The target is the chitin-binding type-2 domain-containing protein from Crassostrea gigas.

Target sequence: MIARASCLGSLETVGIVNDCPVSEEEWRKAAVMKNCSAYASQCDKPDRFVYHCVINTFLNETLEVCAYGKTIHLGHCTEYSQSGNRIQESFRTNCSRFTQNPCPIGYHSTEAYKYPGCYDLTKQKKTQATTGTTQPSHKASTTVSNKNMSSHLERYIFTGLWYK

Starting minibinder: MLSKELKEFIEFVQKYGNEEIYKKIFKLYDEYIEENDLEDDETQSPEFLQKFYERSKPEYEKYKKKVLANQ

Modelled complex:
């Protein structure tokens, strides 16, 4: 059975944008303009081939792309991976911990506009040079156990995103 | 309803996950979807998430031991 994780048509639809939509109305309008159905003829599931505006793997650009949507798990931002040609979890991010508009543990990739802090990560990276302040070393324990993490997950779980 | 074990899995992977473990567990995720011919909306349920955890558990437990041994 052939894997159904992506459609090759996505590759020709990738475009770098300065800003992604941050409301349902702006997203819907941008989706109409992108006209993903025009690129879906080679997809095995054309109805899944829909507009996205998301971060890239490197957290330095926001991209518009037509792609199969999926549920984004584990409280991560949504990314488009150009090398993998798919929408997936941005594993280096944790939008469930944002102070404003935290993402739930599971959400659909087409709802990425609801969590604009994810887009802001690309702006933080653009304003800082990639310098010798490398990613925090794990040789010192920087992982302070956060007692609130458990209650945050329970709150998401009981809000019923997956029960509806 | 999500089990306590599933909540712990989510919290641990969020905190300690890296590219290696994510590739392994999401390969199992993709395989499960393909084996069961699941549609996109079927992956949003608590039942799916529990099955995803159950399939990931052997890799997660190996990874968890590795992380704890390095502390």
């Amino acid at each position: 059975m052939i894997a159904r994780a992506s459609c090759l048509g996505s590759l020709e639809t990738v475009g770098i944008v300065n800003d992604c939509p941050v409301s349902e109305e702006e997203w819907r309008k941008a989706a109409v303009m992108k006209n993903c159905s025009a690129y879906a003829s080679q997809c095995d599931k054309p109805d899944r081939f829909v507009y996205h505006c998301v971060i890239n793997t490197f957290l330095n650009e926001t991209l518009e792309v037509c792609a199969y949507g999926k549920t984004i798990h584990l409280g991560h931002c949504t990314e488009y991976s150009q090398s993998g040609n798919r929408i997936q979890e941005s594993f280096r991010t944790n939008c469930s911990r944002f102070t404003q508009n935290p993402c739930p543990i599971g959400y659909h990739s087409t709802e990425a506009y609801k969590y604009p802090g994810c887009y802001d990560l690309t702006k933080q990276k653009k304003t800082q040079a990639t310098t010798g302040t490398t990613q925090p070393s794990h040789k010192a324990s920087t992982t302070v156990s956060n007692k609130n993490m458990s209650s945050h997950l329970e709150r998401y779980i009981f809000t019923g995103l997956w029960y509806k | 309803m999500l089990s306590k074990e599933l909540k712990e899995f989510i919290e641990f992977v969020q905190k300690y996950g890296n590219e290696e473990i994510y590739k392994k567990i999401f390969k199992l995720y993709d395989e499960y979807i393909e084996e069961n011919d699941l549609e996109d909306d079927e992956t949003q349920s608590p039942e799916f998430l529990q099955k995803f955890y159950e399939r990931s558990k052997p890799e997660y437990e190996k990874y968890k031991k590795k992380v704890l041994a390095n502390q």

All structures and binding changes described here are computational predictions, and none has been confirmed by measurement.

## Mutant 1: L2I and E11H

L2I with E11H is a predicted regression from the baseline, which is the starting design. In the baseline, binder L2 rests against target I157, while E11 in helix 1 lies against target M149 and S150 and hydrogen bonds to the S150 backbone. Histidine may not reproduce that bond, but the mutant cannot be placed reliably on the target, so either mutation could be responsible.

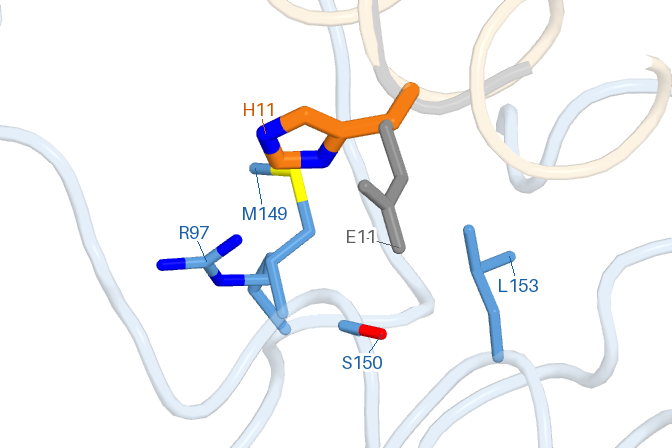
E11H overlaid on the baseline pose near target R97, M149, S150 and L153, with the old side chain gray, the new one orange and target residues blue. In every panel, a dashed line is a polar contact in that particular model; the text goes by what most predictions agree on, which may be fewer bonds.

## Mutant 2: K7E and I25T

The modelled interaction of the K7E, I25T mutant loses strength against the baseline. Binder K7 in helix 1 forms a salt bridge with target E154, so reversing its charge could turn attraction into repulsion. I25 in helix 2 has no lasting target contact, though threonine could weaken the helix. The mutant's pose is uncertain, leaving both ideas unconfirmed.

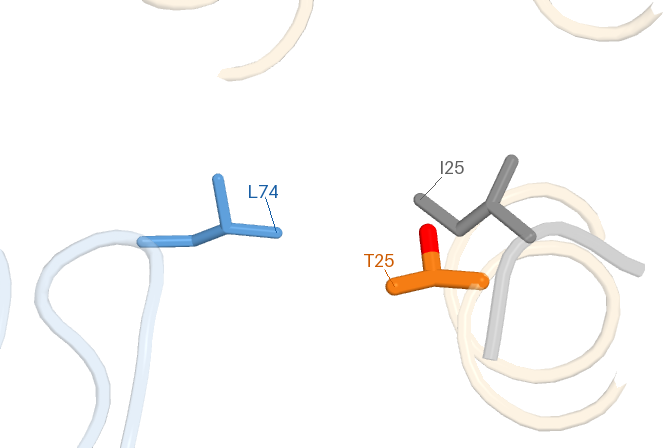
I25T overlaid on the baseline pose, with target L74.

## Mutant 3: I10V and F48Q

With I10V and F48Q, predicted binding deteriorates. Binder I10 in helix 1 sits against a hydrophobic patch of target L74, I105 and L153, and F48 in helix 4 leans on target H73. Valine shortens the first side chain, and glutamine replaces the second's ring with a polar amide. Both could reduce packing, although no dependable pose emerges to show it.

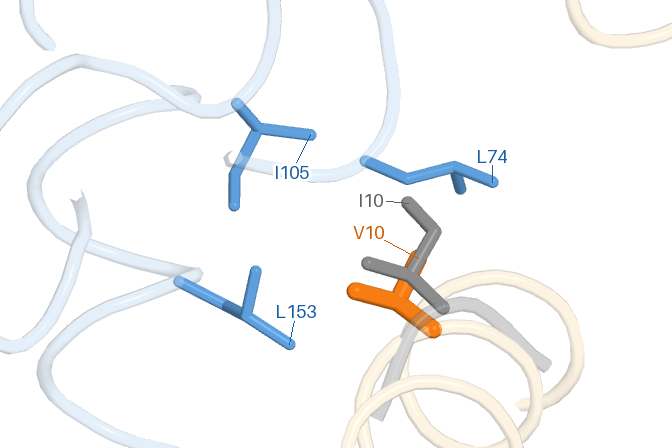
I10V overlaid on the baseline pose, with target L74, I105 and L153.

## Mutant 4: V13N and E34T

For V13N with E34T, computed binding is lower. Binder V13 in helix 1 only grazes target L74, and E34 in helix 2 just brushes target M1. These faint contacts explain little, and the mutant's placement is unresolved. Asparagine and threonine are both modest helix formers, so the cost may lie in the binder's own fold.

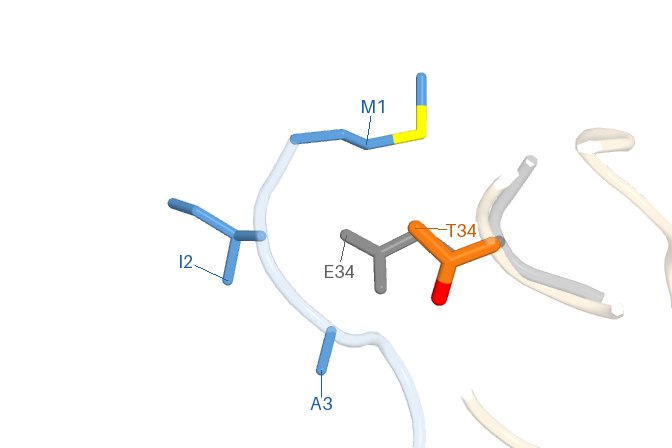
E34T overlaid on the baseline pose, with target M1, I2 and A3.

## Mutant 5: M1D and I10V

The predicted grip of the M1D, I10V mutant neither tightens nor loosens appreciably, and the baseline stays. The binder's terminal M1 touches target F158, a contact that aspartate gives up. V10 keeps target I105 but no longer reaches L74 or L153. Since valine is tolerated here, F48Q becomes the likelier cause of mutant 3's decline, though it is never tested alone.

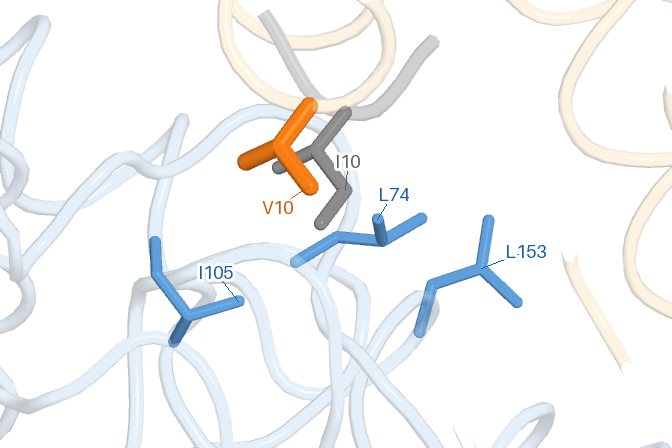
I10V with target L74, I105 and L153.

## Mutant 6: E11Y and Y22M

E11Y with Y22M is a step back from the baseline in the prediction. Binder Y22 in helix 2 lies against target L74, H76 and F91 and hydrogen bonds to H76, and methionine offers neither its ring nor its hydroxyl. E11Y again removes the glutamate that bonds to the target S150 backbone. Without a trustworthy pose, the two effects cannot be separated.

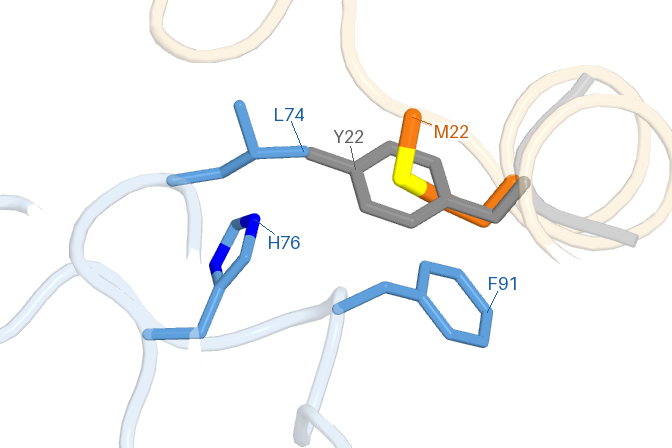
Y22M overlaid on the baseline pose, with target L74, H76 and F91.

## Mutant 7: Q14N and S45A

The Q14N, S45A mutant makes a weaker predicted interaction than the baseline. Binder Q14 in helix 1 hydrogen bonds to the backbone of target L74. Asparagine has the same amide on a shorter arm and may fall short. S45, in a binder loop, has no regular target contact but could help shape that loop. The mutant has no clear pose, so this remains inference.

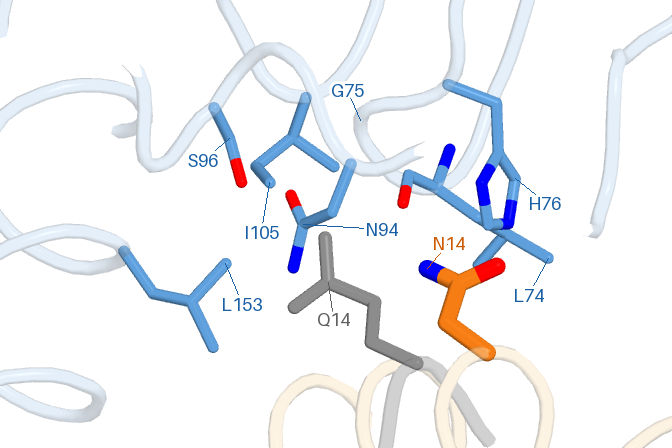
Q14N overlaid on the baseline pose, with target L74, G75, H76, S96 and nearby residues.

## Mutant 8: Y22F and K23R

With Y22F and K23R, predicted binding improves greatly, and this mutant becomes the baseline. Binder F22 loses the hydrogen bond to target H76 but still covers L74, H76 and F91. Next door in helix 2, R23 reaches target F91, whereas K23 had no persistent contact. Arginine's flat guanidinium group suits an aromatic neighbour, and a plain phenyl ring may suit this largely hydrophobic surface, but neither mutation is tested alone.

Elsewhere, binder E19 gains contact with target R92, F26 with H73, and E39 forms a salt bridge to R48. Binder D37, D40 and T43 lose polar links to target R4, H108 and T71, respectively.

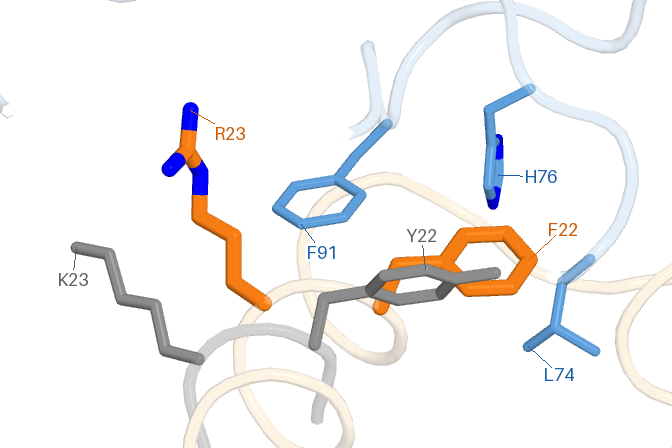
Y22F and K23R with target L74, H76 and F91.

## Mutant 9: F22Y and D30E

For F22Y with D30E, predicted binding is lower than the new baseline's. Restoring tyrosine at binder position 22 keeps contact with target H76 and F91, but loses L74 and does not recover the hydrogen bond. E30 in helix 2 retains the salt bridge that D30 makes with target R86. The result fits a preference for phenylalanine at 22, although the longer acid may also contribute.

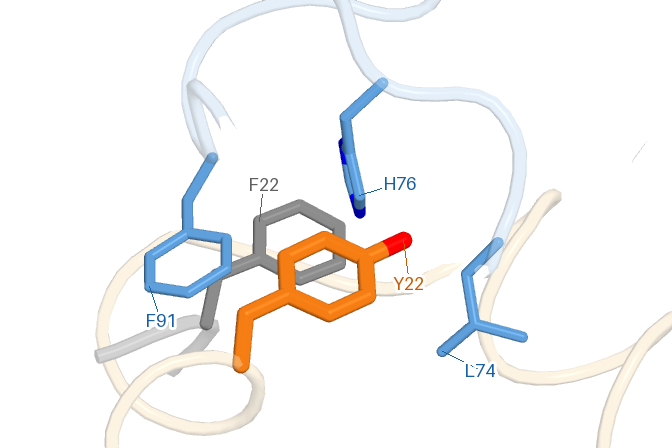
F22Y with target L74, H76 and F91.

## Mutant 10: Y29F and T43F

The modelled grip of the Y29F, T43F mutant loosens sharply. Binder Y29 in helix 2 both touches and hydrogen bonds to target H73, and phenylalanine lacks the hydroxyl for that bond. T43 in helix 3 only skims target T71, H73 and W162, where a large ring might not fit. Either is a plausible cause, as the mutant has no reliable pose.

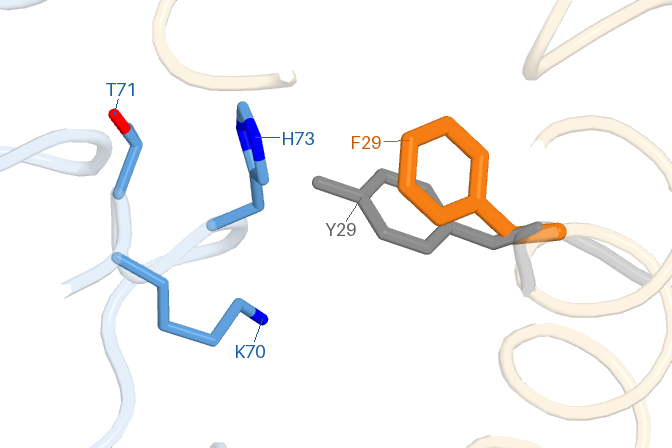
Y29F overlaid on the baseline pose, with target K70, T71 and H73.

## Mutant 11: E39W and T43Y

E39W with T43Y is a computed regression from the baseline. Binder loop residue E39 forms salt bridges with target K45 and R48. Tryptophan lies against both, plus R4 and Y68, but cannot complement their charge. Y43 merely grazes target T71.

The binder shifts. Its I10 trades target L74 for I105 and F48 gains H73, while L2 leaves I157 and D40 loses its bond to the T71 backbone. The added bulk apparently does not repay the lost polar contacts.

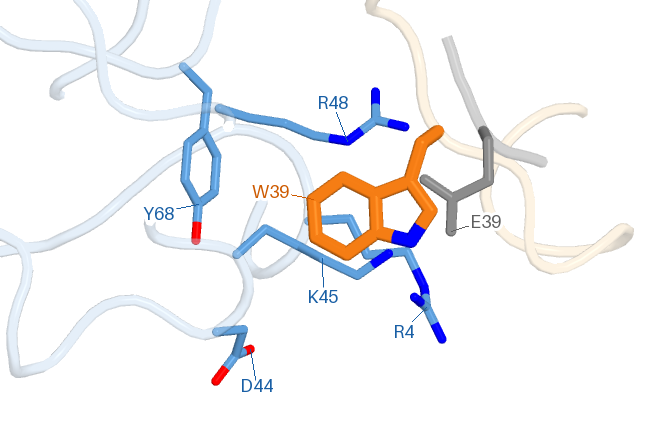
E39W with target R4, D44, K45, R48 and Y68.

## Mutant 12: I10F and D30H

The predicted interaction of the I10F, D30H mutant loses a great deal of strength. Binder F10 touches target L74 and L153 just as I10 does, so its extra size adds no partner. H30 loses the salt bridge to target R86 and makes only glancing contact with K70 and R86. Removing an acid beside these basic residues is the more visible cost, though crowding by F10 cannot be excluded.

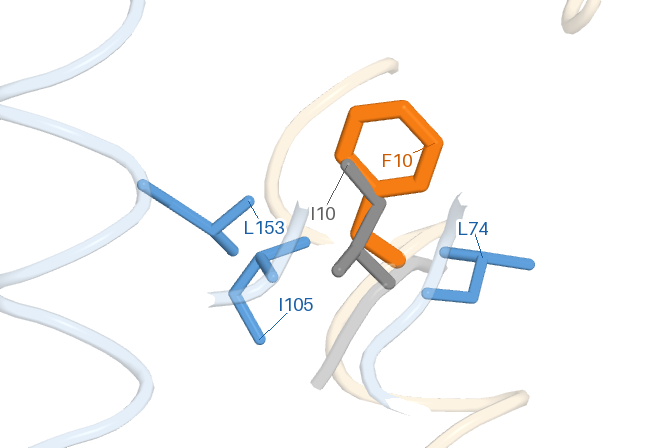
I10F with target L74, I105 and L153.

## Mutant 13: D30E and E34Q

With D30E and E34Q, computed binding deteriorates. Binder E30 again holds the salt bridge to target R86, but Q34 has only a faint touch on target M1, where E34 packs in the current baseline. Binder Y29 also loses its hydrogen bond to target H73, and D40 its packing against T71. Both mutants carrying D30E decline, hinting that the shorter aspartate positions this region better.

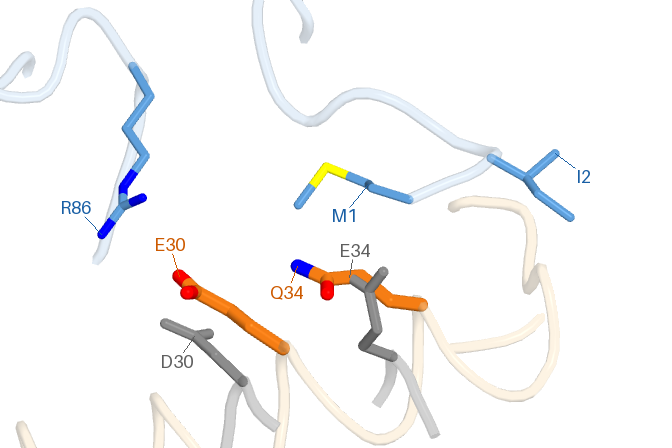
E34Q and D30E with target M1, I2 and R86.

## Mutant 14: K4P and Y29R

For K4P with Y29R, predicted binding is much higher, and both mutations enter the baseline. Binder position 4, at the start of helix 1, has no stable target contact as lysine or proline. R29 keeps a hydrogen bond to target H73 and adds a salt bridge to E89, despite sitting near the positive K70.

Binder D30 switches its salt bridge from target R86 to K70, possibly offsetting that repulsion. Binder I10 gains target I105 and F26 gains H76, while F22 loses L74. The new charge pairing is the most visible explanation, but proline may also help by stiffening the start of the helix.

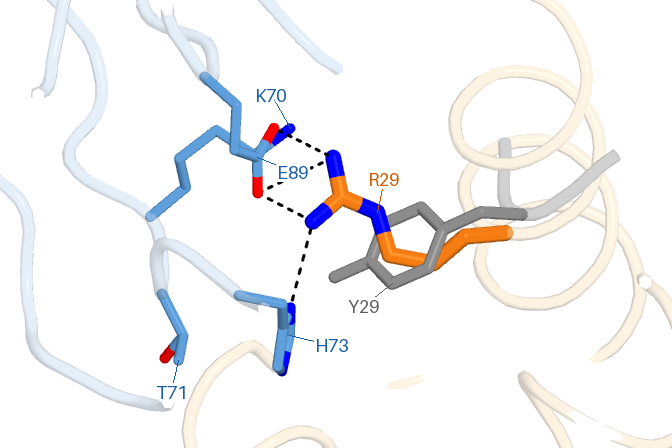
Y29R with target K70, T71, H73 and E89.

## Mutant 15: R23K and F26Y

The predicted grip of the R23K, F26Y mutant loosens against this baseline. Binder K23 still touches target F91, as R23 does. F26 in helix 2 nestles among target H73, L74, H76, E89 and F91. Tyrosine keeps most of that packing, loses it at H73, and hydrogen bonds to H76 and the H73 backbone. Burying a hydroxyl may cost more than those bonds return, though losing arginine could matter too.

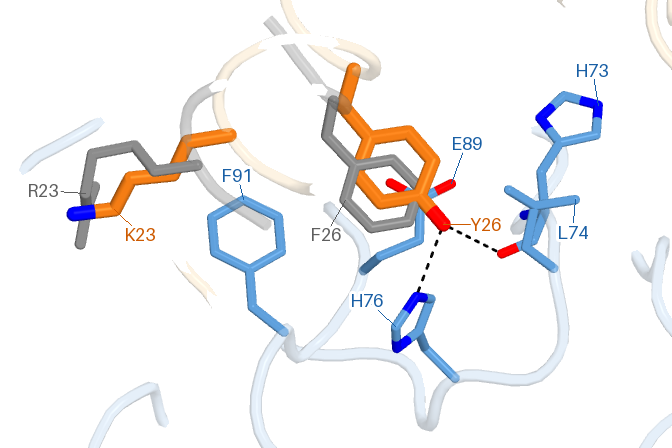
F26Y and R23K with target H73, L74, H76, E89 and F91.

## Mutant 16: E39T and F48W

E39T with F48W falls behind the baseline in the prediction. Binder E39 now only brushes target K45 and R48, and threonine loses even that. W48 keeps the packing against target H73 and adds a hydrogen bond to it.

The pose moves, giving binder R29 a bond to the target T71 backbone, E34 contact with A5, and D37 a salt bridge to K45. However, binder D40 loses its packing on target K70 and its hydrogen bonds to T71, which may outweigh those gains.

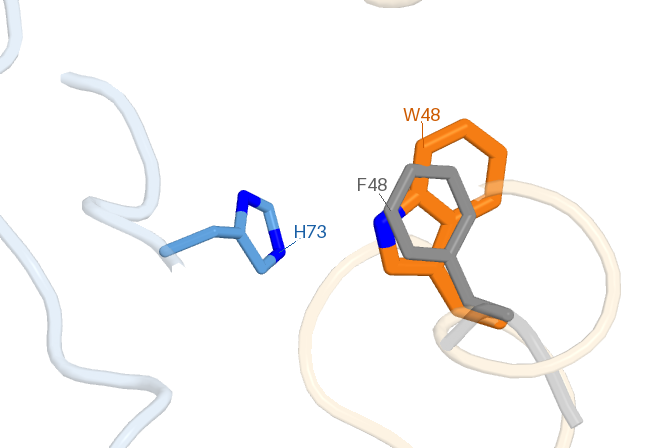
F48W with target H73.

## Mutant 17: F26R and R29E

The modelled interaction of the F26R, R29E mutant is far weaker than the baseline's. Binder R26 abandons the phenylalanine's pocket, bonding to target Q88 and landing near the like-charged R86. E29 keeps a hydrogen bond to target H73 and pairs with K70, but now faces the negative E89.

As the binder shifts, its R23 leaves target F91, D30 returns from K70 to R86, and D40 trades K70 for H108. Lost aromatic packing and unfavorable charge pairs probably both contribute.

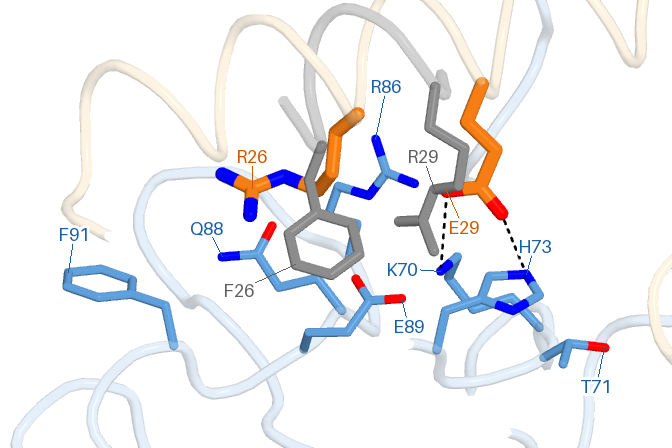
F26R and R29E with target K70, H73, R86, Q88, E89, F91 and neighbouring T71.

## Mutant 18: F26Y and Q44L

With F26Y and Q44L, predicted binding deteriorates versus the baseline. Binder Y26 makes the same contacts as in mutant 15. Q44 in helix 3 hydrogen bonds to target T71 and lies against T71 and Y163, whereas leucine touches T71 and G106 and cannot make that bond. The pose shifts, bringing binder R29 against target H73. This second decline casts more doubt on F26Y without isolating it.

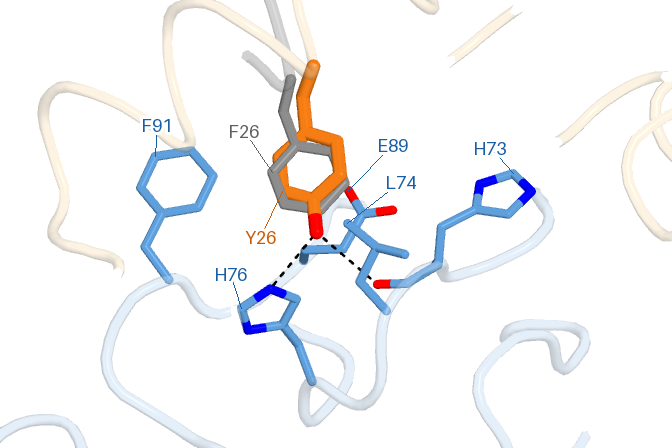
F26Y with target H73, L74, H76, E89 and F91.

## The overall best design

Mutant 14 is the best design, carrying K4P, Y22F, K23R and Y29R. It is predicted to bind far better than the starting design, and its interface is modelled with confidence.

Final sequence: MLSPELKEFIEFVQKYGNEEIFRKIFKLRDEYIEENDLEDDETQSPEFLQKFYERSKPEYEKYKKKVLANQ

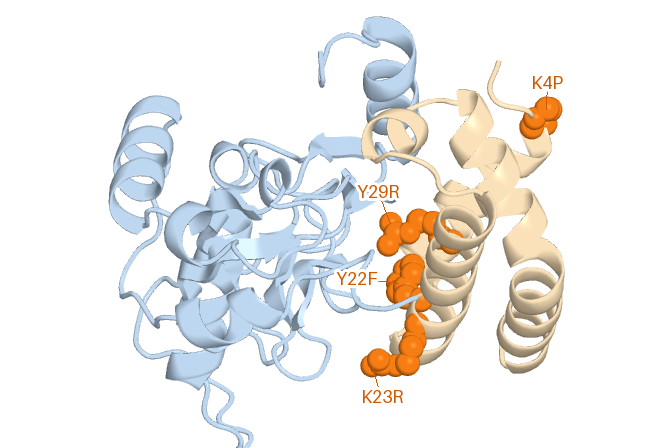
The final complex, with the target pale blue, the binder pale orange and side chains that differ from the start as orange spheres.

## What this target wants

The predictions favor aromatic packing around target H73, L74, H76 and F91. Binder F22 and F26 supply it, with R23 against F91 and with F48 and F52 against H73. A medium aliphatic side chain at binder position 10 suits target L74, I105 and L153, and valine appears tolerable there.

Around that core, they favor matched polar groups: arginine at binder 29 for target E89 and H73, aspartate at 30 for K70, and glutamine at 14 for the L74 backbone and S96. Binder D40, T43 and Q44 all hydrogen bond to target T71, so this stretch seems best kept polar.

They disfavor mutants with tyrosine or arginine at binder 26, large rings at 39 or 43, or replacements for D30, and extra hydrogen bonds do not by themselves improve predicted binding. Because every mutant carries two mutations, these single-position preferences remain inferences.